Scientist: The target is TusB, a sulfurtransferase complex subunit from Gammaproteobacteria, and the binder is a nanobody.

Target sequence: MVLHHLYGQQQLADCLALVGANDTLLIMDAGLLEVAGDALSALPCAVMLLNDTEFYGTDHSGPPVIDTSGWLELVCQHPHSMSWT

Starting nanobody: QVQLVESGGGLVQAGGSLRLSCAASGYTSSIFDMGWFRQAPGKEREGVAAMFSIIGRLLYADSVKGRFTISRDKGKNTVYLQMDSLKPEDTATYYCAATVLSSSGLGEAHWGQGTQVTVSS

Predicted starting complex, target first:
């Protein structure tokens, strides 16, 4: 089980190709939701967005948003992690 | 085996300050992402602060915003939590969690055994 932190789009395609069903993809910036587009909905794993202070809080079709406690729970659940820039 | 060791806890009066330290031992690689959580007896653990080093982003629980500051020593794998304006409600065992790069090239999640913070009224 791997916790993937997606920070940028440089390695986006490689990240999306590597994630497995027992992994979690954490999107580190809301701007990456638009860049990745529909590819996120096709992934076999859970996808979450790290809390963004500019998030509107209105109805959005994106992944669930997590805060500091949410991130810590993911860290506790995933013995390994990867970071993608 | 990599170990995270918290220190700096203790007894302090309300309004006081403490600085917690979290040091990685048995390893020389960089800590990528780090955070502090706390747990008081009979309560669920609560995330307190996190630092995401690649993007330089900091997150804090609402209950500690403006009072606590997470930081990192540039030359060492040591993370700090500066706690100011402490309240009795901050009483808990504080744990750090971090991702440390393993020999396999993957980040490995580690957390320490905790340090006690007690804030008296």
């Amino acid at each position: 089980m791997v916790l993937h932190h997606l920070y940028g789009q440089q390695q986006l395609a490689d990240c999306l190709a590597l994630v497995g069903a027992n992994d979690t993809l954490l999107i580190m910036d809301a701007g990456l939701l638009e860049v990745a587009g529909d590819a996120l909905s096709a992934l076999p794993c859970a996808v979450m967005l790290l809390n963004d202070t500019e998030f509107y809080g209105t109805d959005h079709s994106g992944p669930p948003v997590i805060d500091t406690s949410g991130w810590l729970e993911l860290v506790c659940q995933h013995p390994h992690s990867m970071s993608w820039t | 085996q990599v170990q995270l060791v918290e220190s700096g806890g203790g007894l302090v009066q309300a309004g006081g300050s403490l600085r917690l330290s979290c040091a990685a031992s048995g390893y020389t690689s960089s800590i990528f992402d780090m955070g502090w959580f706390r747990q008081a007896p009979g309560k669920e653990r609560e995330g307190v602060a996190a630092m995401f080093s690649i993007i330089g982003r900091l997150l804090y629980a609402d209950s500690v915003k403006g009072r606590f500051t997470i930081s990192r020593d540039k030359g060492k794998n040591t993370v700090y939590l500066q706690m100011d304006s402490l309240k009795p409600e901050d009483t808990a065992t504080y744990y750090c969690a971090a991702t440390v790069l393993s020999s396999s090239g993957l980040g490995e999640a580690h957390w320490g055994q905790g340090t006690q913070v007690t804030v008296s009224s």

How does the starting design sit?

Colleague: All structures and outcomes here are computed predictions, not measurements. Numbering runs sequentially along each chain, without an antibody scheme.

The nanobody's framework meets a target helix, with Phe37 on Leu72, Trp111 on Cys76 and Arg45 in a salt bridge with Glu73. CDR1 and CDR2 cover the target's Tyr7, Met28, Leu50 and Trp71. CDR3 runs along the target strand from His80 to Met82, pairing backbones with Ser81.

Scientist: What happens with p.Ala50Glu in CDR2 and p.Leu106Ile in CDR3?

Colleague: Predicted binding is sharply reduced. Originally Ala50 rests on target Trp71, and Leu106 on target His80 and Met82. The candidate has no reliable pose. A larger, charged side chain may fit poorly against the tryptophan, but either change could be responsible.

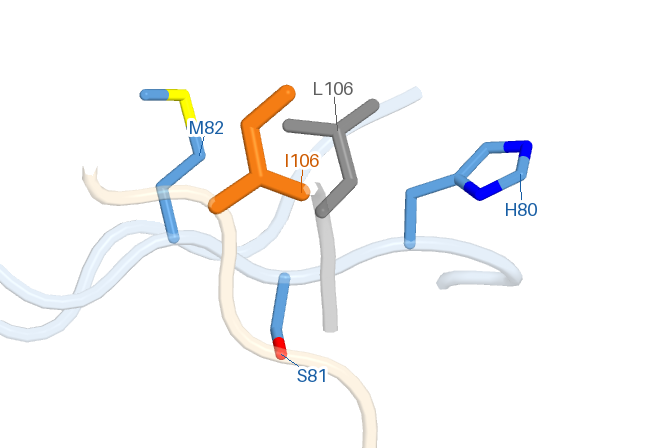
The p.Leu106Ile change near target His80, Ser81 and Met82, with the old side chain gray, the new one orange and target residues blue. These views use one predicted model apiece and draw its polar contacts as dashes; the text follows the consensus of the predictions, so the two can differ.

Scientist: And p.Asp33Gly, in CDR1?

Colleague: It ranks worse than the start. Asp33 hydrogen-bonds to target Tyr7 and touches Trp71. Glycine has no side chain to do either, which may be why the nanobody can no longer be placed with confidence.

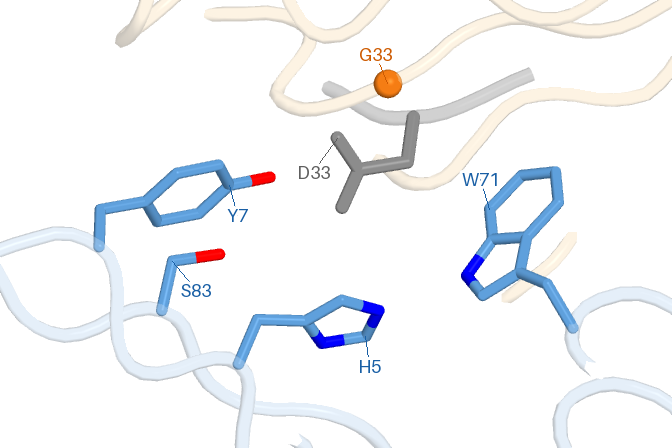
The p.Asp33Gly change beside target His5, Tyr7, Trp71 and Ser83.

Scientist: How about p.Phe52Ile with p.Ile55Val, both in CDR2?

Colleague: The calculation disfavors the pair. Phe52 lies against the target's Met28, Leu50 and Trp71, and Ile55 against its Tyr7. Both replacements are smaller and might leave this hydrophobic patch underfilled, though no dependable pose emerges to show it.

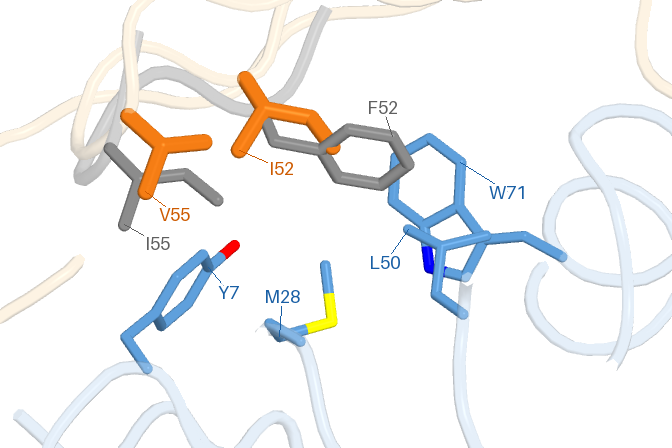
The p.Phe52Ile and p.Ile55Val changes among target Tyr7, Met28, Leu50 and Trp71.

Scientist: What do p.Thr99Ile and p.Gly105Pro do in CDR3?

Colleague: The modelled interface improves, making this the best design so far, and both changes carry forward. Thr99 only grazes target Ser81, whereas isoleucine packs against it and Val75. Gly105 has no lasting contact, while proline meets target Met82 and Trp84 and forms a backbone hydrogen bond with Ser83. Leu106 loses target His80, but CDR2 gains some packing. Added hydrophobic contact and a stiffer loop could both contribute.

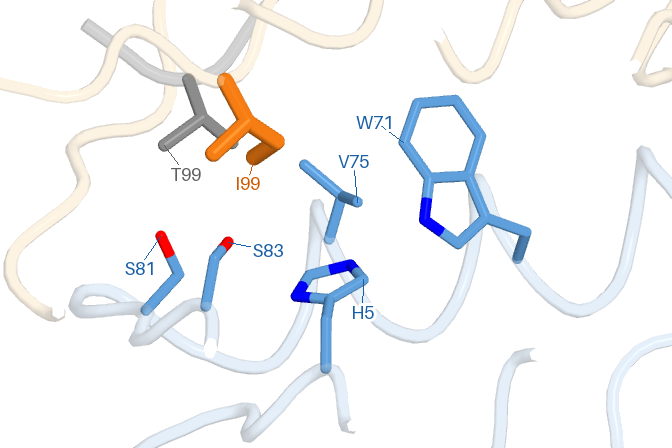
The p.Thr99Ile change with target His5, Trp71, Val75, Ser81 and Ser83.

Scientist: From there, what about p.Ile99Tyr and p.Gly107Ser, also in CDR3?

Colleague: Predicted binding is improved, and both join the best design so far. Tyr99 retains isoleucine's partners, adds the target's Leu3, His5, Trp71 and His80, and hydrogen-bonds to the backbone of His78. Ser107 keeps glycine's backbone bond to target Ser81. Nearby, Ala109 gains a backbone bond to target Pro79, although a little packing is lost elsewhere. The ring seems to fill a hollow between helix and strands, but this candidate cannot separate its effect from the serine's.

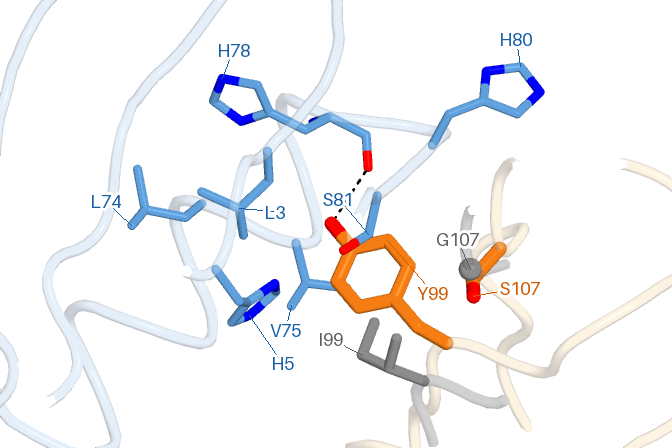
The p.Ile99Tyr and p.Gly107Ser changes with target Leu3, His5, Leu74, Val75, His78, His80 and Ser81.

Scientist: How does p.Ala50Gly fare alongside p.Leu106Gln?

Colleague: It ranks far worse than the best design so far. In that design, Ala50 only brushes target Thr68 and Trp71, while Leu106 covers target Val2, His80 and Met82. The candidate's pose is too uncertain to read. Polar glutamine may suit that patch poorly, or glycine may loosen CDR2.

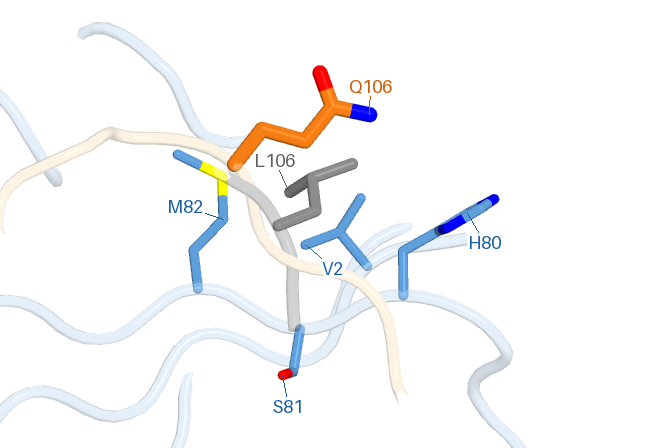
The p.Leu106Gln change near target Val2, His80, Ser81 and Met82.

Scientist: Take p.Ile54Gly in CDR2 together with p.Tyr99Leu.

Colleague: The modelled interface deteriorates badly. Ile54 sits on target Tyr7 and Thr85, and glycine hardly reaches Tyr7. Leu99 keeps only target His5 and Trp71, without the hydrogen bond to His78, and Ala109 leaves target Pro79. Both changes remove packing, so they may share the cost.

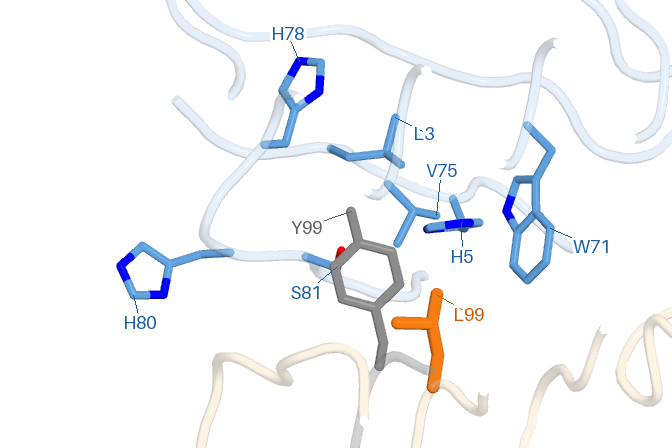
The p.Tyr99Leu change with target Leu3, His5, Trp71, Val75, His78, His80 and Ser81.

Scientist: What comes of p.Tyr99Gly with p.Ala109Phe in CDR3?

Colleague: That combination is strongly disfavored by the calculation. Gly99 makes no stable contact, and Phe109 takes over some of tyrosine's partners: target His5, Trp71, Val75 and Ser81. However, the hydrogen bonds from Tyr99 to His78 and from Ala109 to Pro79 are gone. A ring supplied from another position apparently does not make up for the original arrangement.

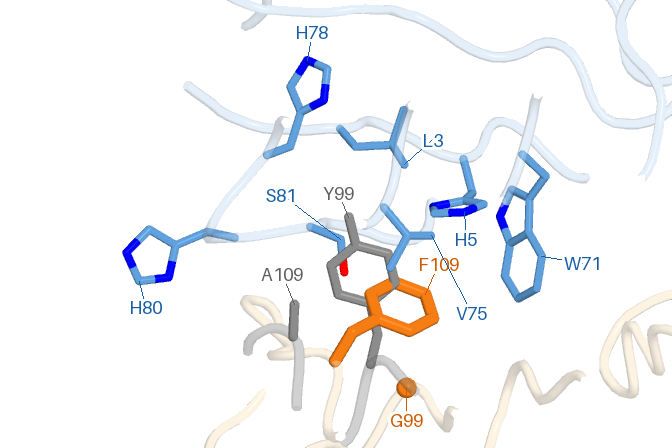
The p.Tyr99Gly and p.Ala109Phe changes with target Leu3, His5, Trp71, Val75, His78, His80 and Ser81.

Scientist: And if p.Tyr99Val is paired with p.Leu106Lys?

Colleague: Predicted binding is greatly reduced. Of tyrosine's partners, valine reaches only target Val75. Lys106 gives up leucine's packing and just skims target His80 and Ser81, while Ala109 again loses target Pro79. CDR3 seems to loosen at both changed positions.

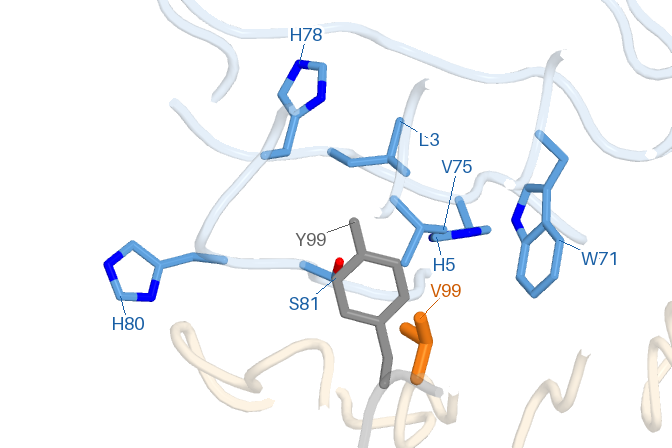
The p.Tyr99Val change with target Leu3, His5, Trp71, Val75, His78, His80 and Ser81.

Scientist: Where do p.Ile54Val and p.Leu106Gly leave the design?

Colleague: It ranks much worse. Val54 holds target Tyr7 but loses Thr85, and Gly106 scarcely meets target Met82 and Ser83. The nanobody also shifts, breaking the hydrogen bonds from Gly47 to target Ser69 and from Arg57 to target Met28. The trimmed side chains may have helped hold the overall orientation.

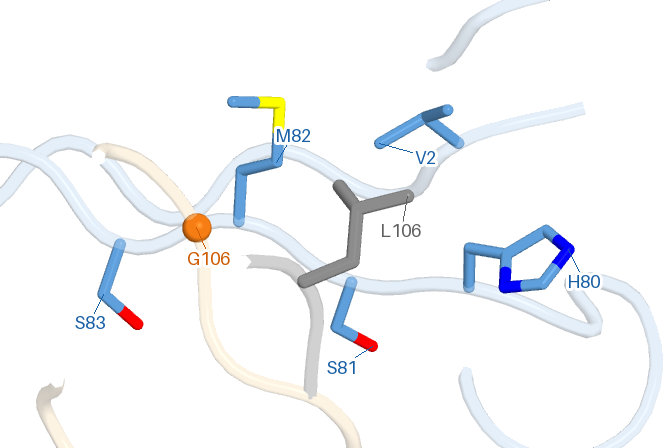
The p.Leu106Gly change near target Val2, His80, Ser81, Met82 and Ser83.

Scientist: What about p.Ile54Leu alone?

Colleague: Predicted binding is essentially unchanged, and Ile54 stays. Leucine touches the same target residues, Tyr7 and Thr85. With size and hydrophobicity preserved, the branching seems to matter little here.

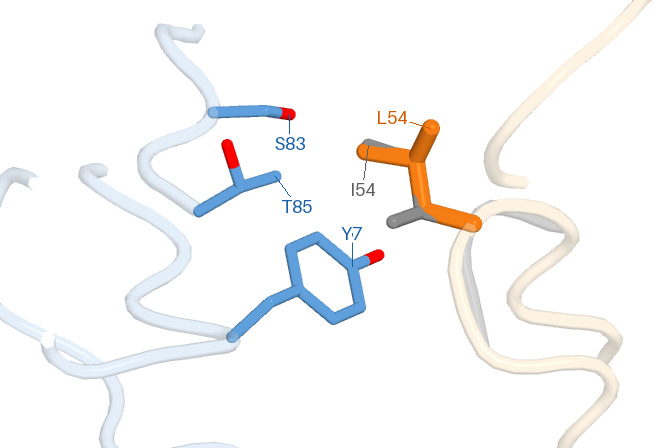
The p.Ile54Leu change beside target Tyr7, Ser83 and Thr85.

Scientist: Back in CDR1, what does p.Asp33Glu do?

Colleague: The modelled interface improves greatly, and this becomes the best design so far. Glutamate keeps aspartate's hydrogen bond to target Tyr7 and its contact with Trp71. It adds packing on His5 and Tyr7 and a hydrogen bond to Ser83. The charge is the same, so the likely advantage is reach: an extra methylene lets the carboxylate bridge the two target hydroxyls.

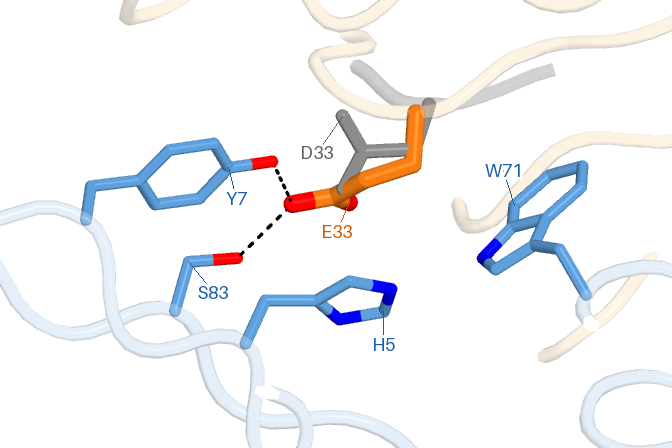
The p.Asp33Glu change with target His5, Tyr7, Trp71 and Ser83.

Scientist: With Glu33 in place, how do p.Tyr99Asp and p.Leu106Phe compare?

Colleague: The calculation heavily disfavors them. Asp99 hydrogen-bonds to target His5 and Ser81 but lacks tyrosine's broad packing. Phe106 lands on target Val75, away from Met82, where leucine sat. CDR3 also loses its backbone bonds to target Ser81 and Pro79. The new polar contacts appear to be a poor trade for the packing and strand pairing.

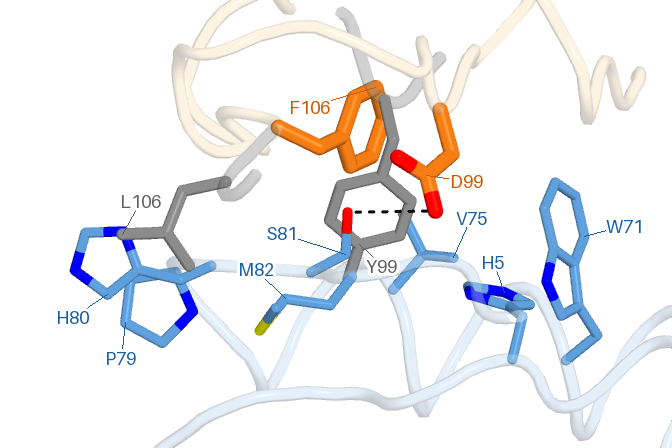
The p.Tyr99Asp and p.Leu106Phe changes with target His5, Trp71, Val75, Pro79, His80, Ser81 and Met82.

Scientist: Consider p.Glu33Asp with p.Ala109Asn.

Colleague: This candidate ranks far worse. Asp33 retains only the hydrogen bond to target Tyr7. Asn109 loses alanine's hold on target Pro79, and Tyr99 slips from target His78 and His80. Reversing the glutamate gain probably explains part of the drop, and asparagine may add to it.

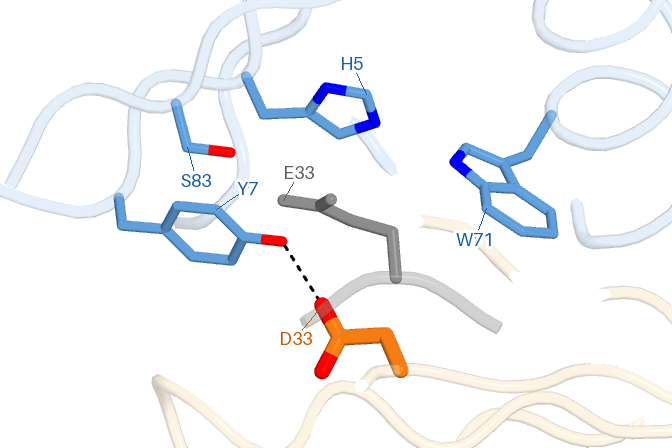
The p.Glu33Asp change with target His5, Tyr7, Trp71 and Ser83.

Scientist: What follows from p.Glu33Met and, in CDR3, p.Glu108Tyr?

Colleague: Predicted binding is steeply reduced, and no trustworthy pose is found. Methionine is about as long as glutamate but cannot reproduce its hydrogen bonds to target Tyr7 and Ser83. Glu108 makes only glancing contact with target Pro79 and His80. I suspect the missing carboxylate, though the bulky tyrosine could also interfere.

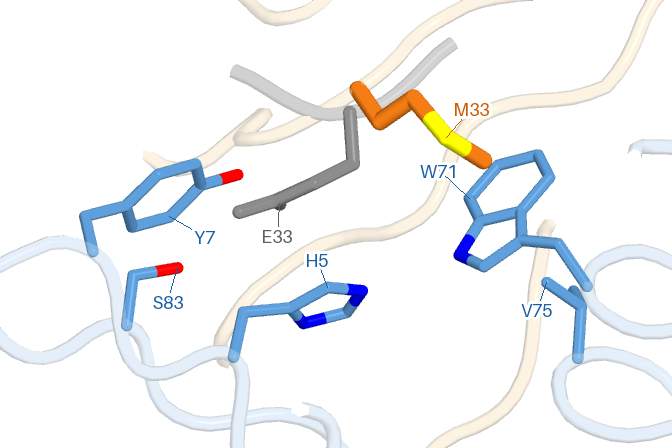
The p.Glu33Met change, laid onto the earlier design's pose, with target His5, Tyr7, Trp71, Val75 and Ser83.

Scientist: And p.Leu106Glu by itself?

Colleague: It is strongly disfavored by the calculation. Leu106 rests on target Met82, and with glutamate there the pose becomes uncertain. This change stands alone, so the position clearly matters to the prediction. A charge probably sits poorly against methionine's nonpolar side chain.

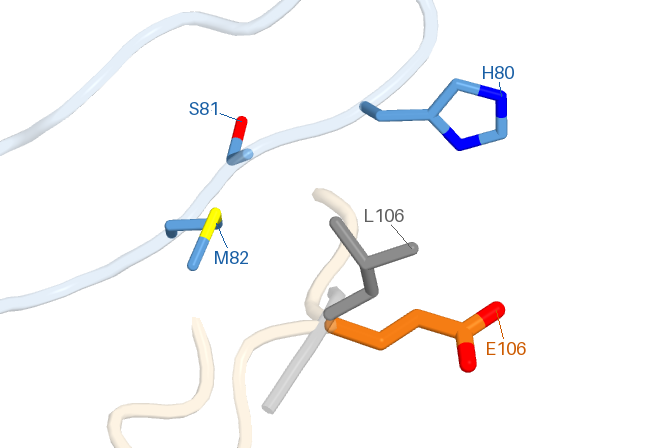
The p.Leu106Glu change near target His80, Ser81 and Met82.

Scientist: How do p.Phe32Met in CDR1 and p.Leu59Asn in CDR2 turn out?

Colleague: The candidate ranks about the same, and neither change is kept. Phe32 lightly touches target Tyr7 and Ser83, and methionine only Ser83. Leu59 lies on target Leu50, Asp52 and Thr68, whereas asparagine merely brushes that area. Phe52 gains target Tyr7, and Pro105 loses target Met82. The contacts do not clearly explain why the lost packing costs so little.

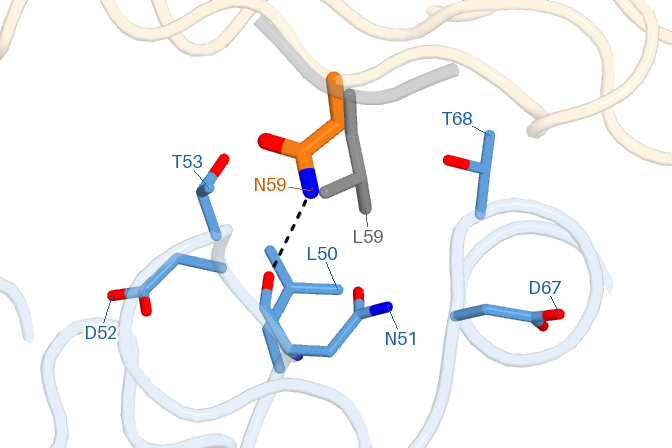
The p.Leu59Asn change with target Leu50, Asn51, Asp52, Thr53, Asp67 and Thr68.

Scientist: What is the effect of p.Tyr99Arg?

Colleague: The modelled interface deteriorates severely. Arginine touches target Ser81 and hydrogen-bonds to Ser83, abandoning Leu3, His5, Trp71, Val75, His78 and His80. Ala109 loses target Pro79 too. A long, flexible, charged chain seems unable to replace a flat ring in this hollow.

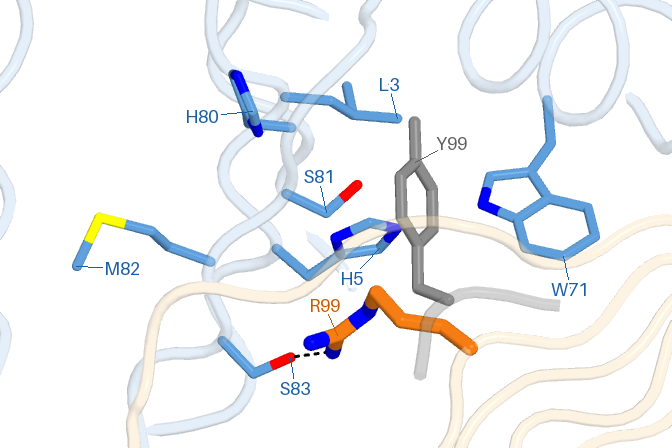
The p.Tyr99Arg change with target Leu3, His5, Trp71, His80, Ser81, Met82 and Ser83.

Scientist: Which design is best overall?

Colleague: The one carrying p.Asp33Glu, p.Thr99Tyr, p.Gly105Pro and p.Gly107Ser. It ranks far better than the start, and its interface is predicted with confidence.

Final nanobody: QVQLVESGGGLVQAGGSLRLSCAASGYTSSIFEMGWFRQAPGKEREGVAAMFSIIGRLLYADSVKGRFTISRDKGKNTVYLQMDSLKPEDTATYYCAAYVLSSSPLSEAHWGQGTQVTVSS

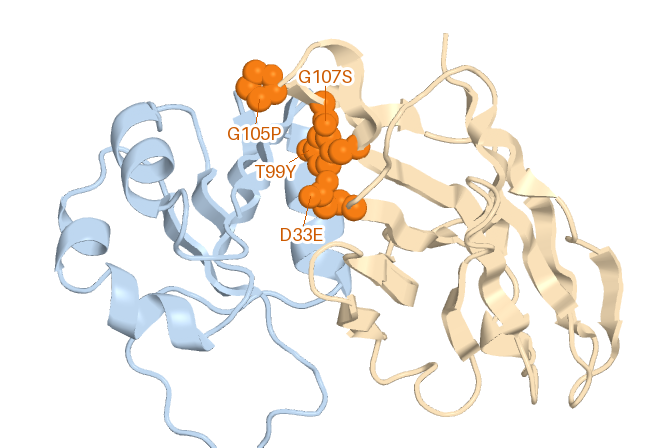
The whole final complex, with the target pale blue, the nanobody pale orange and side chains that differ from the start as orange spheres.

Scientist: So what does this target want from a binder?

Colleague: The predictions favor glutamate at binder position 33, long and polar enough to link target Tyr7 and Ser83. They favor tyrosine at 99, packing among target Leu3, His5, Trp71 and Val75 while hydrogen-bonding to the backbone of His78. They also favor leucine at 106, against target Met82. Every candidate replacing it ranks far worse, though only glutamate appears alone.

Around these, the favored design pairs the backbones of Ser107 and Ala109 with target Ser81 and Pro79, and sets Pro105 on target Met82. Its CDR2 offers Ala50, Phe52, Ile55 and either isoleucine or leucine at 54 to the target's hydrophobic patch, although much of that evidence comes from paired changes. The framework contacts with the helix remain untested, and positions 32 and 59 look more tolerant.

The calculations argue against shortening Glu33 or removing its carboxylate, putting smaller or charged residues at 99, placing a charge at 106, trimming the hydrophobic side chains of CDR2, and disturbing CDR3's backbone pairing with the target.